# A nanobody against the strand face of a MoaD/ThiS family protein

A phenylalanine on a target strand marks the middle of this site, with other aromatic rings nearby and polar residues and glycine-containing loops around them. The target is a MoaD/ThiS family protein from Chloroflexota, and the binder is a 112-residue nanobody. All structures and binding outcomes here are computational estimates, and none has been measured.

Target sequence: MQVNFYADLRPLAGGKTVDLNVSAPVTARQALASITRTRPALAEKIWTASGELYDHIHVFINGRQSVFLPQGMETPVQAEDTLDVFPPVGGGSER

Starting nanobody: EVQLVESGGGLVQAGGSLRLSCVASGIIISDYVLAWYRQPPGNERDWVATIIEERTYYADSVKGRFTVSRDNAKNTLYLQMNSLEPEDTATYYCWDPSHYIWGQGTLVTVSS

This is the structural model for those sequences.
Amino acid sequence: MQVNFYADLRPLAGGKTVDLNVSAPVTARQALASITRTRPALAEKIWTASGELYDHIHVFINGRQSVFLPQGMETPVQAEDTLDVFPPVGGGSER
Amino acid sequence: EVQLVESGGGLVQAGGSLRLSCVASGIIISDYVLAWYRQPPGNERDWVATIIEERTYYADSVKGRFTVSRDNAKNTLYLQMNSLEPEDTATYYCWDPSHYIWGQGTLVTVSS
């Protein structure tokens, strides 16, 4: 499956798109967590210290915003699915 | 101040076509995610389409009939609706997820 990162998340992800090989059903949360496990700078932007997704990080599952889906980030995803991950508006500069 | 203003709604016979517009101000839409939602009478808002950069996504119920696009020179999002059915009757809204802003909506009524 493809996970696309936008704005200042792209360099932290190592490019626009990360391909994740999924062999069994996982949730959108699990897919994103798998990618960030090996990318600590990206993980710091996406997850709070308690392991929750930051409210200002927006995740789209096949074009549907996760907060409007019945299962949210627990929505099951498959190999043909696409995630799009957005940071806060304005492409934050580090301060 | 981000604002979204929809237009182009109206009454159309089944099988007809309409093009909806959503004019944005306070943002440049070329690099933003924007979406169309619709609210049928007496029902909740349903997702219709999303545009992210060059990629487009559609609800199964509208795939092949509706096309989302944008015109960066006019800072405008479009929804071209073809082969309209009575089930497409709804108020159509632009959605900007980054600013949590809905437009005010434009009513589409499809008569049989």

Numbering runs sequentially along each chain, without an antibody scheme. Each variant is built from and compared with the reference, the best design so far, and swaps are always in the binder.

That central phenylalanine is the target's Phe60. At the start, the binder's three recognition loops meet it through Val33 (CDR1), Ile52 (CDR2) and Pro97 (CDR3).

## The aromatic patch and the Gly63 loop

Swapping valine 33 to phenylalanine and glutamate 53 to lysine, in CDR1 and CDR2, likely makes a looser binder in the model. The new ring keeps valine's contacts with target Phe60 and Phe86 and adds His58. Lysine, however, gives up glutamate's salt bridges to target Arg10 and Lys16. Placing a positive charge near those two is a plausible cost, though either swap could be responsible.

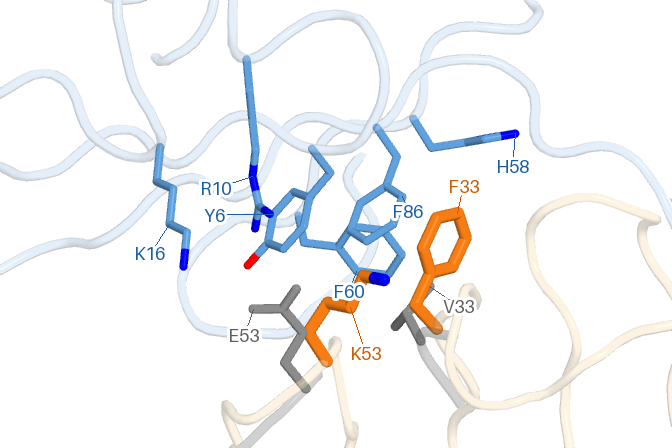
Valine 33 to phenylalanine and glutamate 53 to lysine near target Phe60, Phe86, Arg10 and Lys16, with old side chains gray, new ones orange and target residues blue. Here and below, any dashes link polar atoms that lie close in one sampled model; only those that persist from model to model count as bonds in the text.

Together, three CDR2 swaps, threonine 50 to tyrosine, arginine 55 to leucine and tyrosine 57 to tryptophan, push predicted binding sharply downward. In the reference, Thr50 hydrogen-bonds to the backbone of target Gly63, Tyr57 bonds to Asp84, and Arg55 only grazes Asn4 and Tyr6. The variant has no reliable docked structure, so crowding by the larger rings is only a guess.

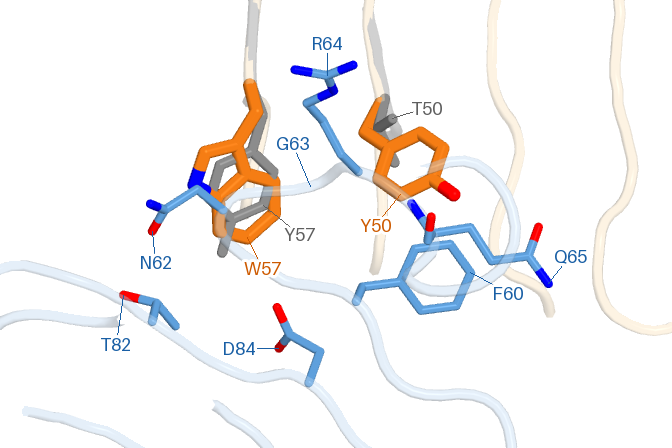
Tyrosine 57 to tryptophan and threonine 50 to tyrosine, laid onto the earlier pose near target Phe60, Gly63 and Asp84.

With isoleucine 52 to leucine in CDR2, the binder is predicted to outbind the reference. Both isomers touch target Tyr6, Phe60, Asp84 and Phe86, but the neighbors adjust: binder Thr50 now reaches Phe60, Tyr57 rests against Asp84, and Pro97 meets Gln65. Leucine branches one carbon farther from the backbone, which may let the surfaces settle together. This variant becomes the reference.

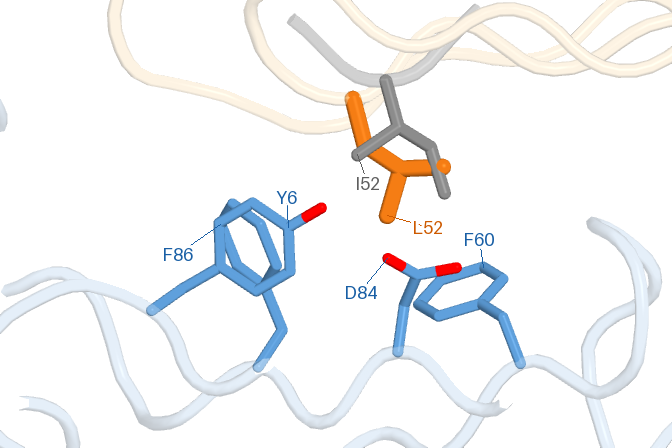
Isoleucine 52 to leucine among target Tyr6, Phe60, Asp84 and Phe86.

The computed verdict on proline 97 to methionine, in CDR3, is reduced binding. Methionine keeps proline's contacts with target Phe60 and Gln65 and extends to His58 and Phe86. Meanwhile binder Thr50 loses Phe60 and Leu52 loses Tyr6, suggesting that the long side chain gains its contacts at CDR2's expense.

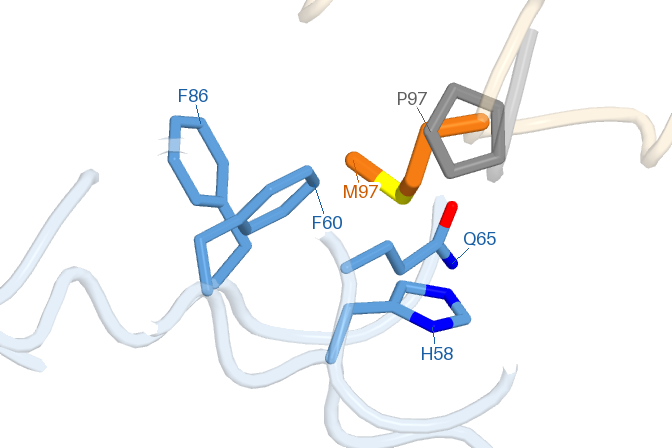
Proline 97 to methionine beside target His58, Phe60, Gln65 and Phe86.

## CDR2 and the polar rim

Combining isoleucine 28 to glutamine in CDR1 with threonine 50 to tyrosine and arginine 55 to asparagine in CDR2 yields what is predicted to be a much looser binder. The model cannot place it with confidence. In the reference, Ile28 has no lasting target contact, Thr50 lies against target Phe60 and Gly63, and Arg55 hydrogen-bonds to Asn4. A ring at 50 is again a suspect, but it does not come alone.

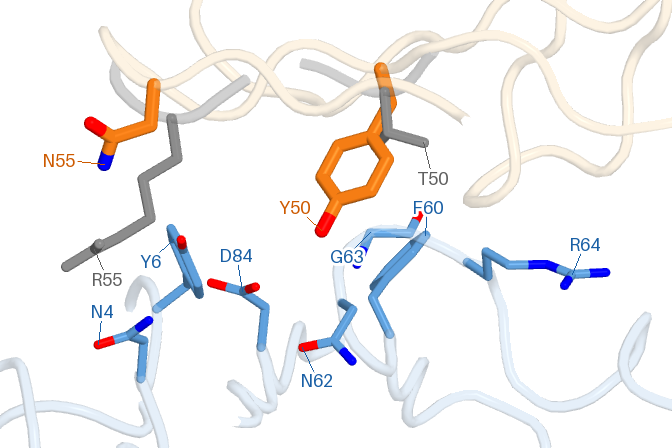
Threonine 50 to tyrosine and arginine 55 to asparagine, laid onto the earlier pose near target Asn4, Phe60 and Gly63.

On its own, arginine 55 to glutamate moves computed binding downward. The glutamate forms a salt bridge with target Lys16 but abandons arginine's hydrogen bond and packing with Asn4. It also puts negative charge near target Asp84, which may help explain why a new salt bridge is not enough.

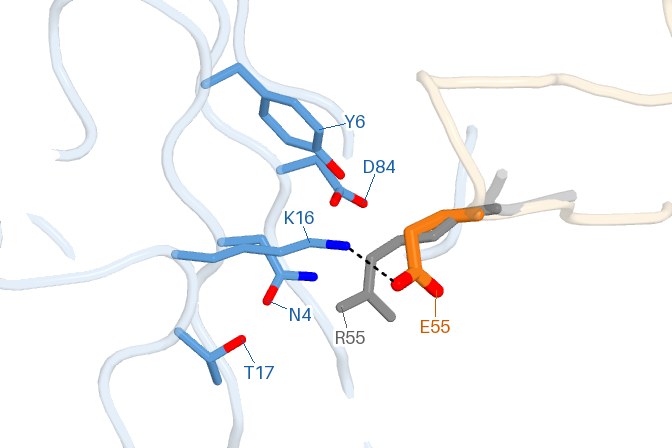
Arginine 55 to glutamate near target Asn4, Lys16 and Asp84.

## Around Phe60 and Phe86

With valine 33 to alanine in CDR1 and proline 97 to valine in CDR3, the modelled binder appears to outbind the reference. Alanine still touches target Phe60 and Phe86, while Val97 adds His58 to proline's contacts with Phe60 and Gln65. Trimming one side chain may make room for the other, though their contributions cannot be separated. Both swaps carry forward into the new reference.

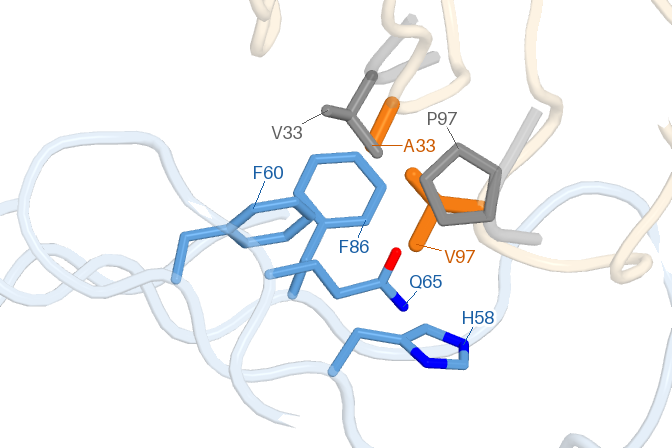
Proline 97 to valine and valine 33 to alanine against target His58, Phe60, Gln65 and Phe86.

For alanine 33 to leucine, the predicted verdict is reduced binding. Leucine touches the same two target phenylalanines as alanine, and binder Leu52 loses Tyr6. The extra bulk seems to displace a neighbor without finding a new partner.

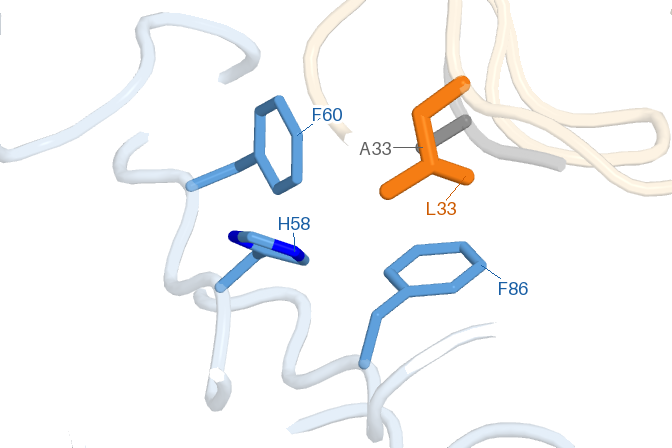
Alanine 33 to leucine beside target His58, Phe60 and Phe86.

Aspartate 31 to glutamate and tyrosine 32 to tryptophan in CDR1, with threonine 50 to phenylalanine in CDR2, are expected to loosen binding greatly. In the reference, Asp31 only brushes the target, Tyr32 leans on target Val89, and Thr50 bonds to Gly63. Phenylalanine lacks the hydroxyl for that bond and needs more room, but no dependable structure emerges to confirm a cause.

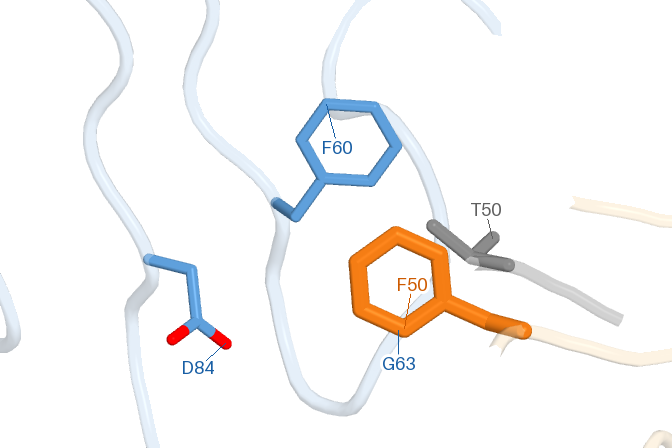
Threonine 50 to phenylalanine near target Phe60, Gly63 and Asp84.

Tyrosine 32 to leucine in CDR1, with leucine 52 to asparagine and glutamate 54 to glutamine in CDR2, drives predicted binding far downward. Leu32 keeps the contact with target Val89, and Gln54 gains a hydrogen bond to Arg10. Asn52 bonds to Tyr6 but loses Phe60 and Asp84, while binder Arg55 lets go of Asn4. New hydrogen bonds may be poor payment for lost hydrophobic packing, although three swaps share this result.

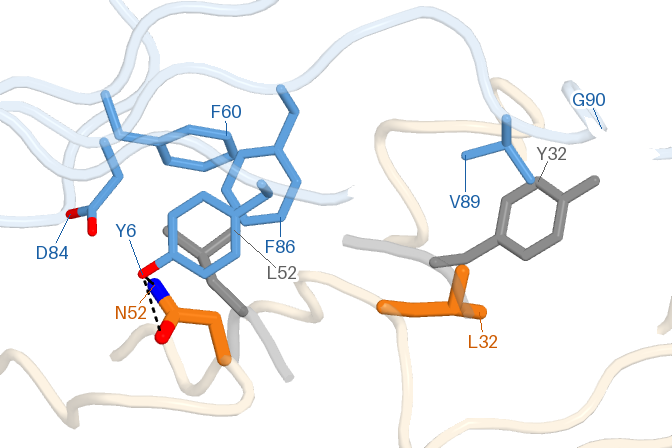
Leucine 52 to asparagine and tyrosine 32 to leucine near target Tyr6, Phe60, Phe86 and Val89.

## From the central rings to Asp84

With alanine 33 to lysine in CDR1, plus arginine 55 to tyrosine and tyrosine 57 to tryptophan in CDR2, the binder is predicted to fall far short of the reference. No trustworthy complex is found. Lysine would bring charge against target Phe60 and Phe86, and the other swaps remove side chains that hydrogen-bond to Asn4, Tyr6 and Asp84. Any of these could matter.

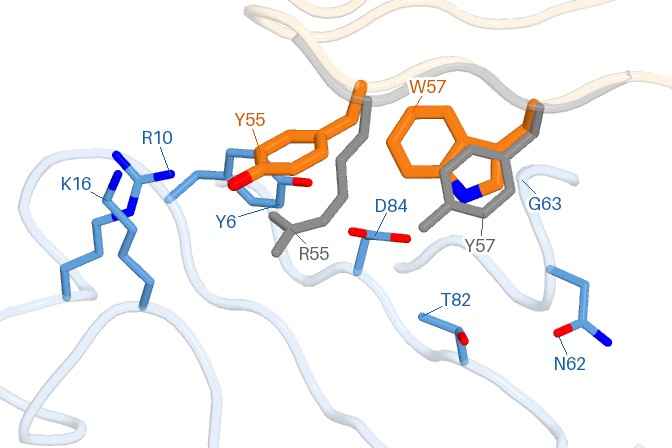
Tyrosine 57 to tryptophan and arginine 55 to tyrosine, laid onto the earlier pose near target Tyr6, Gly63 and Asp84.

The computed verdict on threonine 50 to serine is essentially unchanged binding, and the reference stays. Serine keeps the hydrogen bond to the backbone of target Gly63 but sheds threonine's packing against Phe60 and Gly63, and binder Leu52 loses Tyr6. A small hydroxyl-bearing residue seems sufficient here.

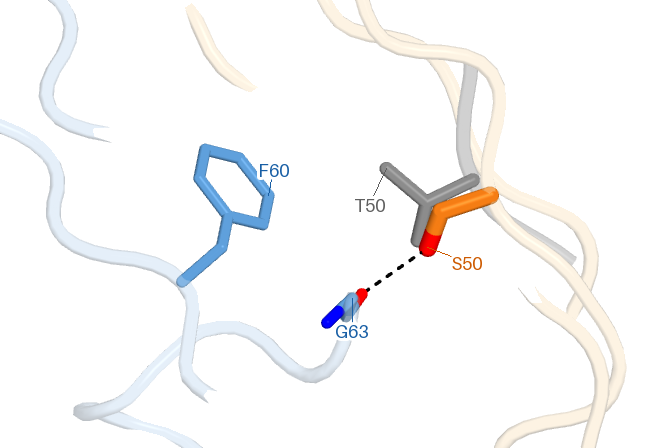
Threonine 50 to serine beside target Phe60 and Gly63.

Tyrosine 57 to glutamate likely makes the modelled binder looser. Glutamate still touches target Asn62 and Gly63 but loses tyrosine's packing and hydrogen bond with Asp84, whose charge probably repels it. Binder Arg55 also parts from Asn4.

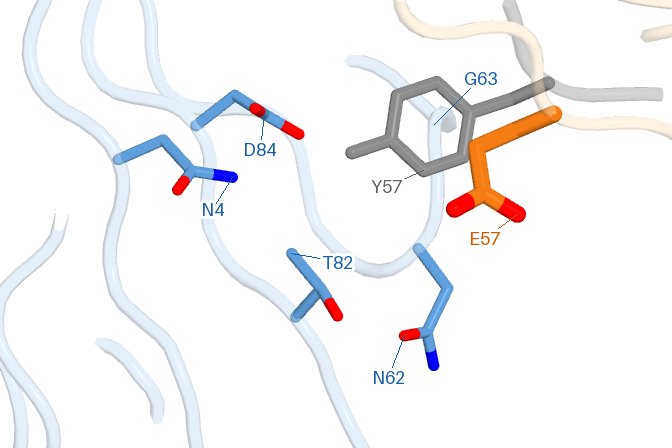
Tyrosine 57 to glutamate near target Asn62, Gly63 and Asp84.

Alanine 33 to phenylalanine sends predicted binding downward. Where alanine meets target Phe60 and Phe86, the ring leaves Phe60 and lies against Tyr6, Phe86 and Val89. Binder Tyr100 also loses its hydrogen bond to the backbone of target Asp55. As with leucine, the space seems to suit a smaller residue.

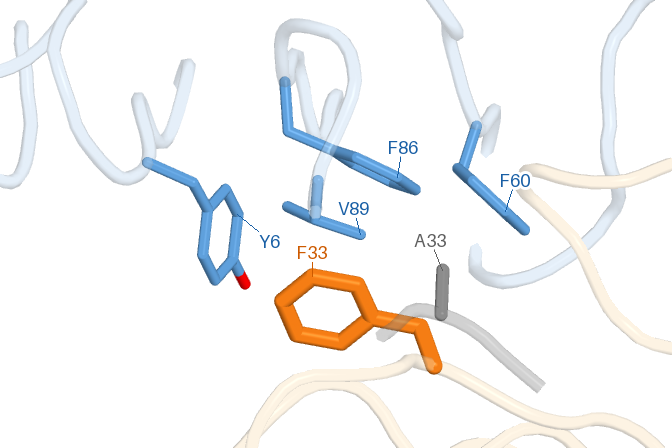
Alanine 33 to phenylalanine among target Tyr6, Phe60, Phe86 and Val89.

## The target's tail and the aromatic patch

With serine 30 to glutamate in CDR1, and serine 98 to asparagine and tyrosine 100 to glutamate in CDR3, the binder is predicted to outbind the reference. Glu30 grazes target Arg95, where serine had no stable contact, and Asn98 adds light touches on Pro87 and Pro88. Glu100 gives up tyrosine's bond to Asp55 and only brushes His58. These faint contacts do not explain the gain, but all three swaps enter the reference.

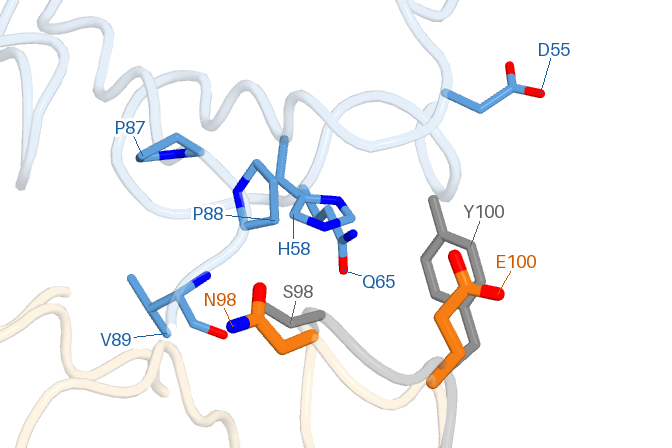
Serine 98 to asparagine and tyrosine 100 to glutamate near target Asp55, His58, Pro87, Pro88 and Val89.

The computed verdict on leucine 52 to isoleucine is greatly reduced binding. Isoleucine touches the same target residues, Tyr6, Phe60, Asp84 and Phe86, yet binder Arg55 loses Asn4 and Tyr57 loses its hydrogen bond to Asp84. New CDR3 contacts with Val89 evidently do not compensate. The branching at 52 probably influences how the rest of CDR2 sits.

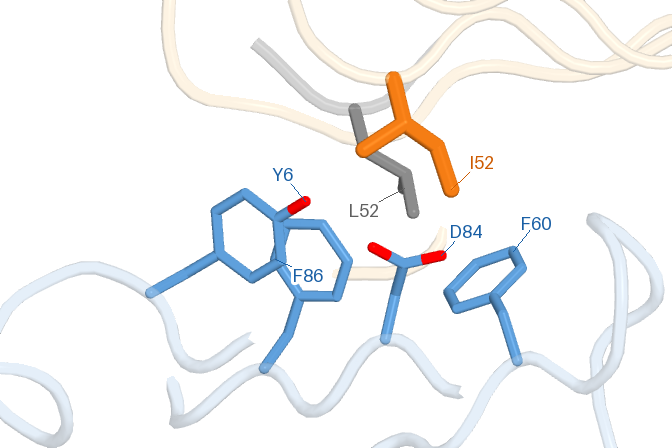
Leucine 52 to isoleucine among target Tyr6, Phe60, Asp84 and Phe86.

## What this target wants

The best design carries Glu30, Ala33, Leu52, Val97, Asn98 and Glu100. It is predicted to bind far better than the start, with a confidently modelled interface.

Final nanobody: EVQLVESGGGLVQAGGSLRLSCVASGIIIEDYALAWYRQPPGNERDWVATILEERTYYADSVKGRFTVSRDNAKNTLYLQMNSLEPEDTATYYCWDVNHEIWGQGTLVTVSS

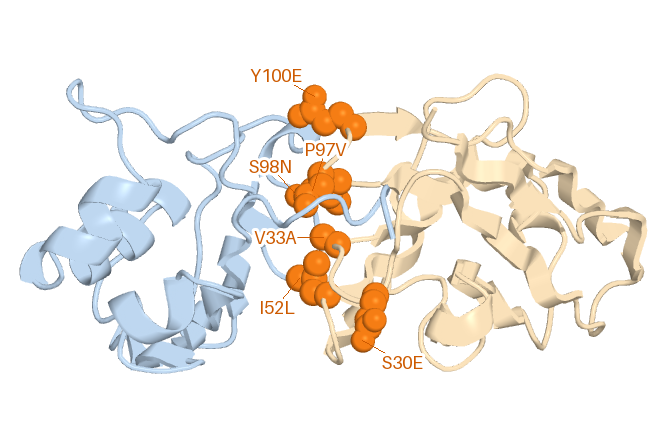
The whole final complex, with the target pale blue, the binder pale orange and side chains that differ from the start as orange spheres.

The predictions favor a close hydrophobic fit over the target's Tyr6, Phe60 and Phe86. On the binder, that means leucine at 52 and a small alanine at 33, paired with valine at 97. Around this core they favor a small hydroxyl at 50 for the target's Gly63 backbone, Tyr57 for Asp84, and Arg55 for Asn4, Tyr6 and Asp84.

Binder Glu53 pairs with target Arg10 and Tyr32 meets Val89 and Gly90, though neither is tested alone. Binder Tyr37, Trp95 and Trp102 cover target Phe68, and Trp47 lies against Gly63 and Arg64, but these are never varied.

The predictions disfavor bulk at 33, methionine at 97, isoleucine at 52, and glutamate at 55 or 57. Aromatic rings at 50 and tryptophan at 57 are suspect too, but only from combined swaps. Throughout, an added contact is best judged by what the neighboring residues lose.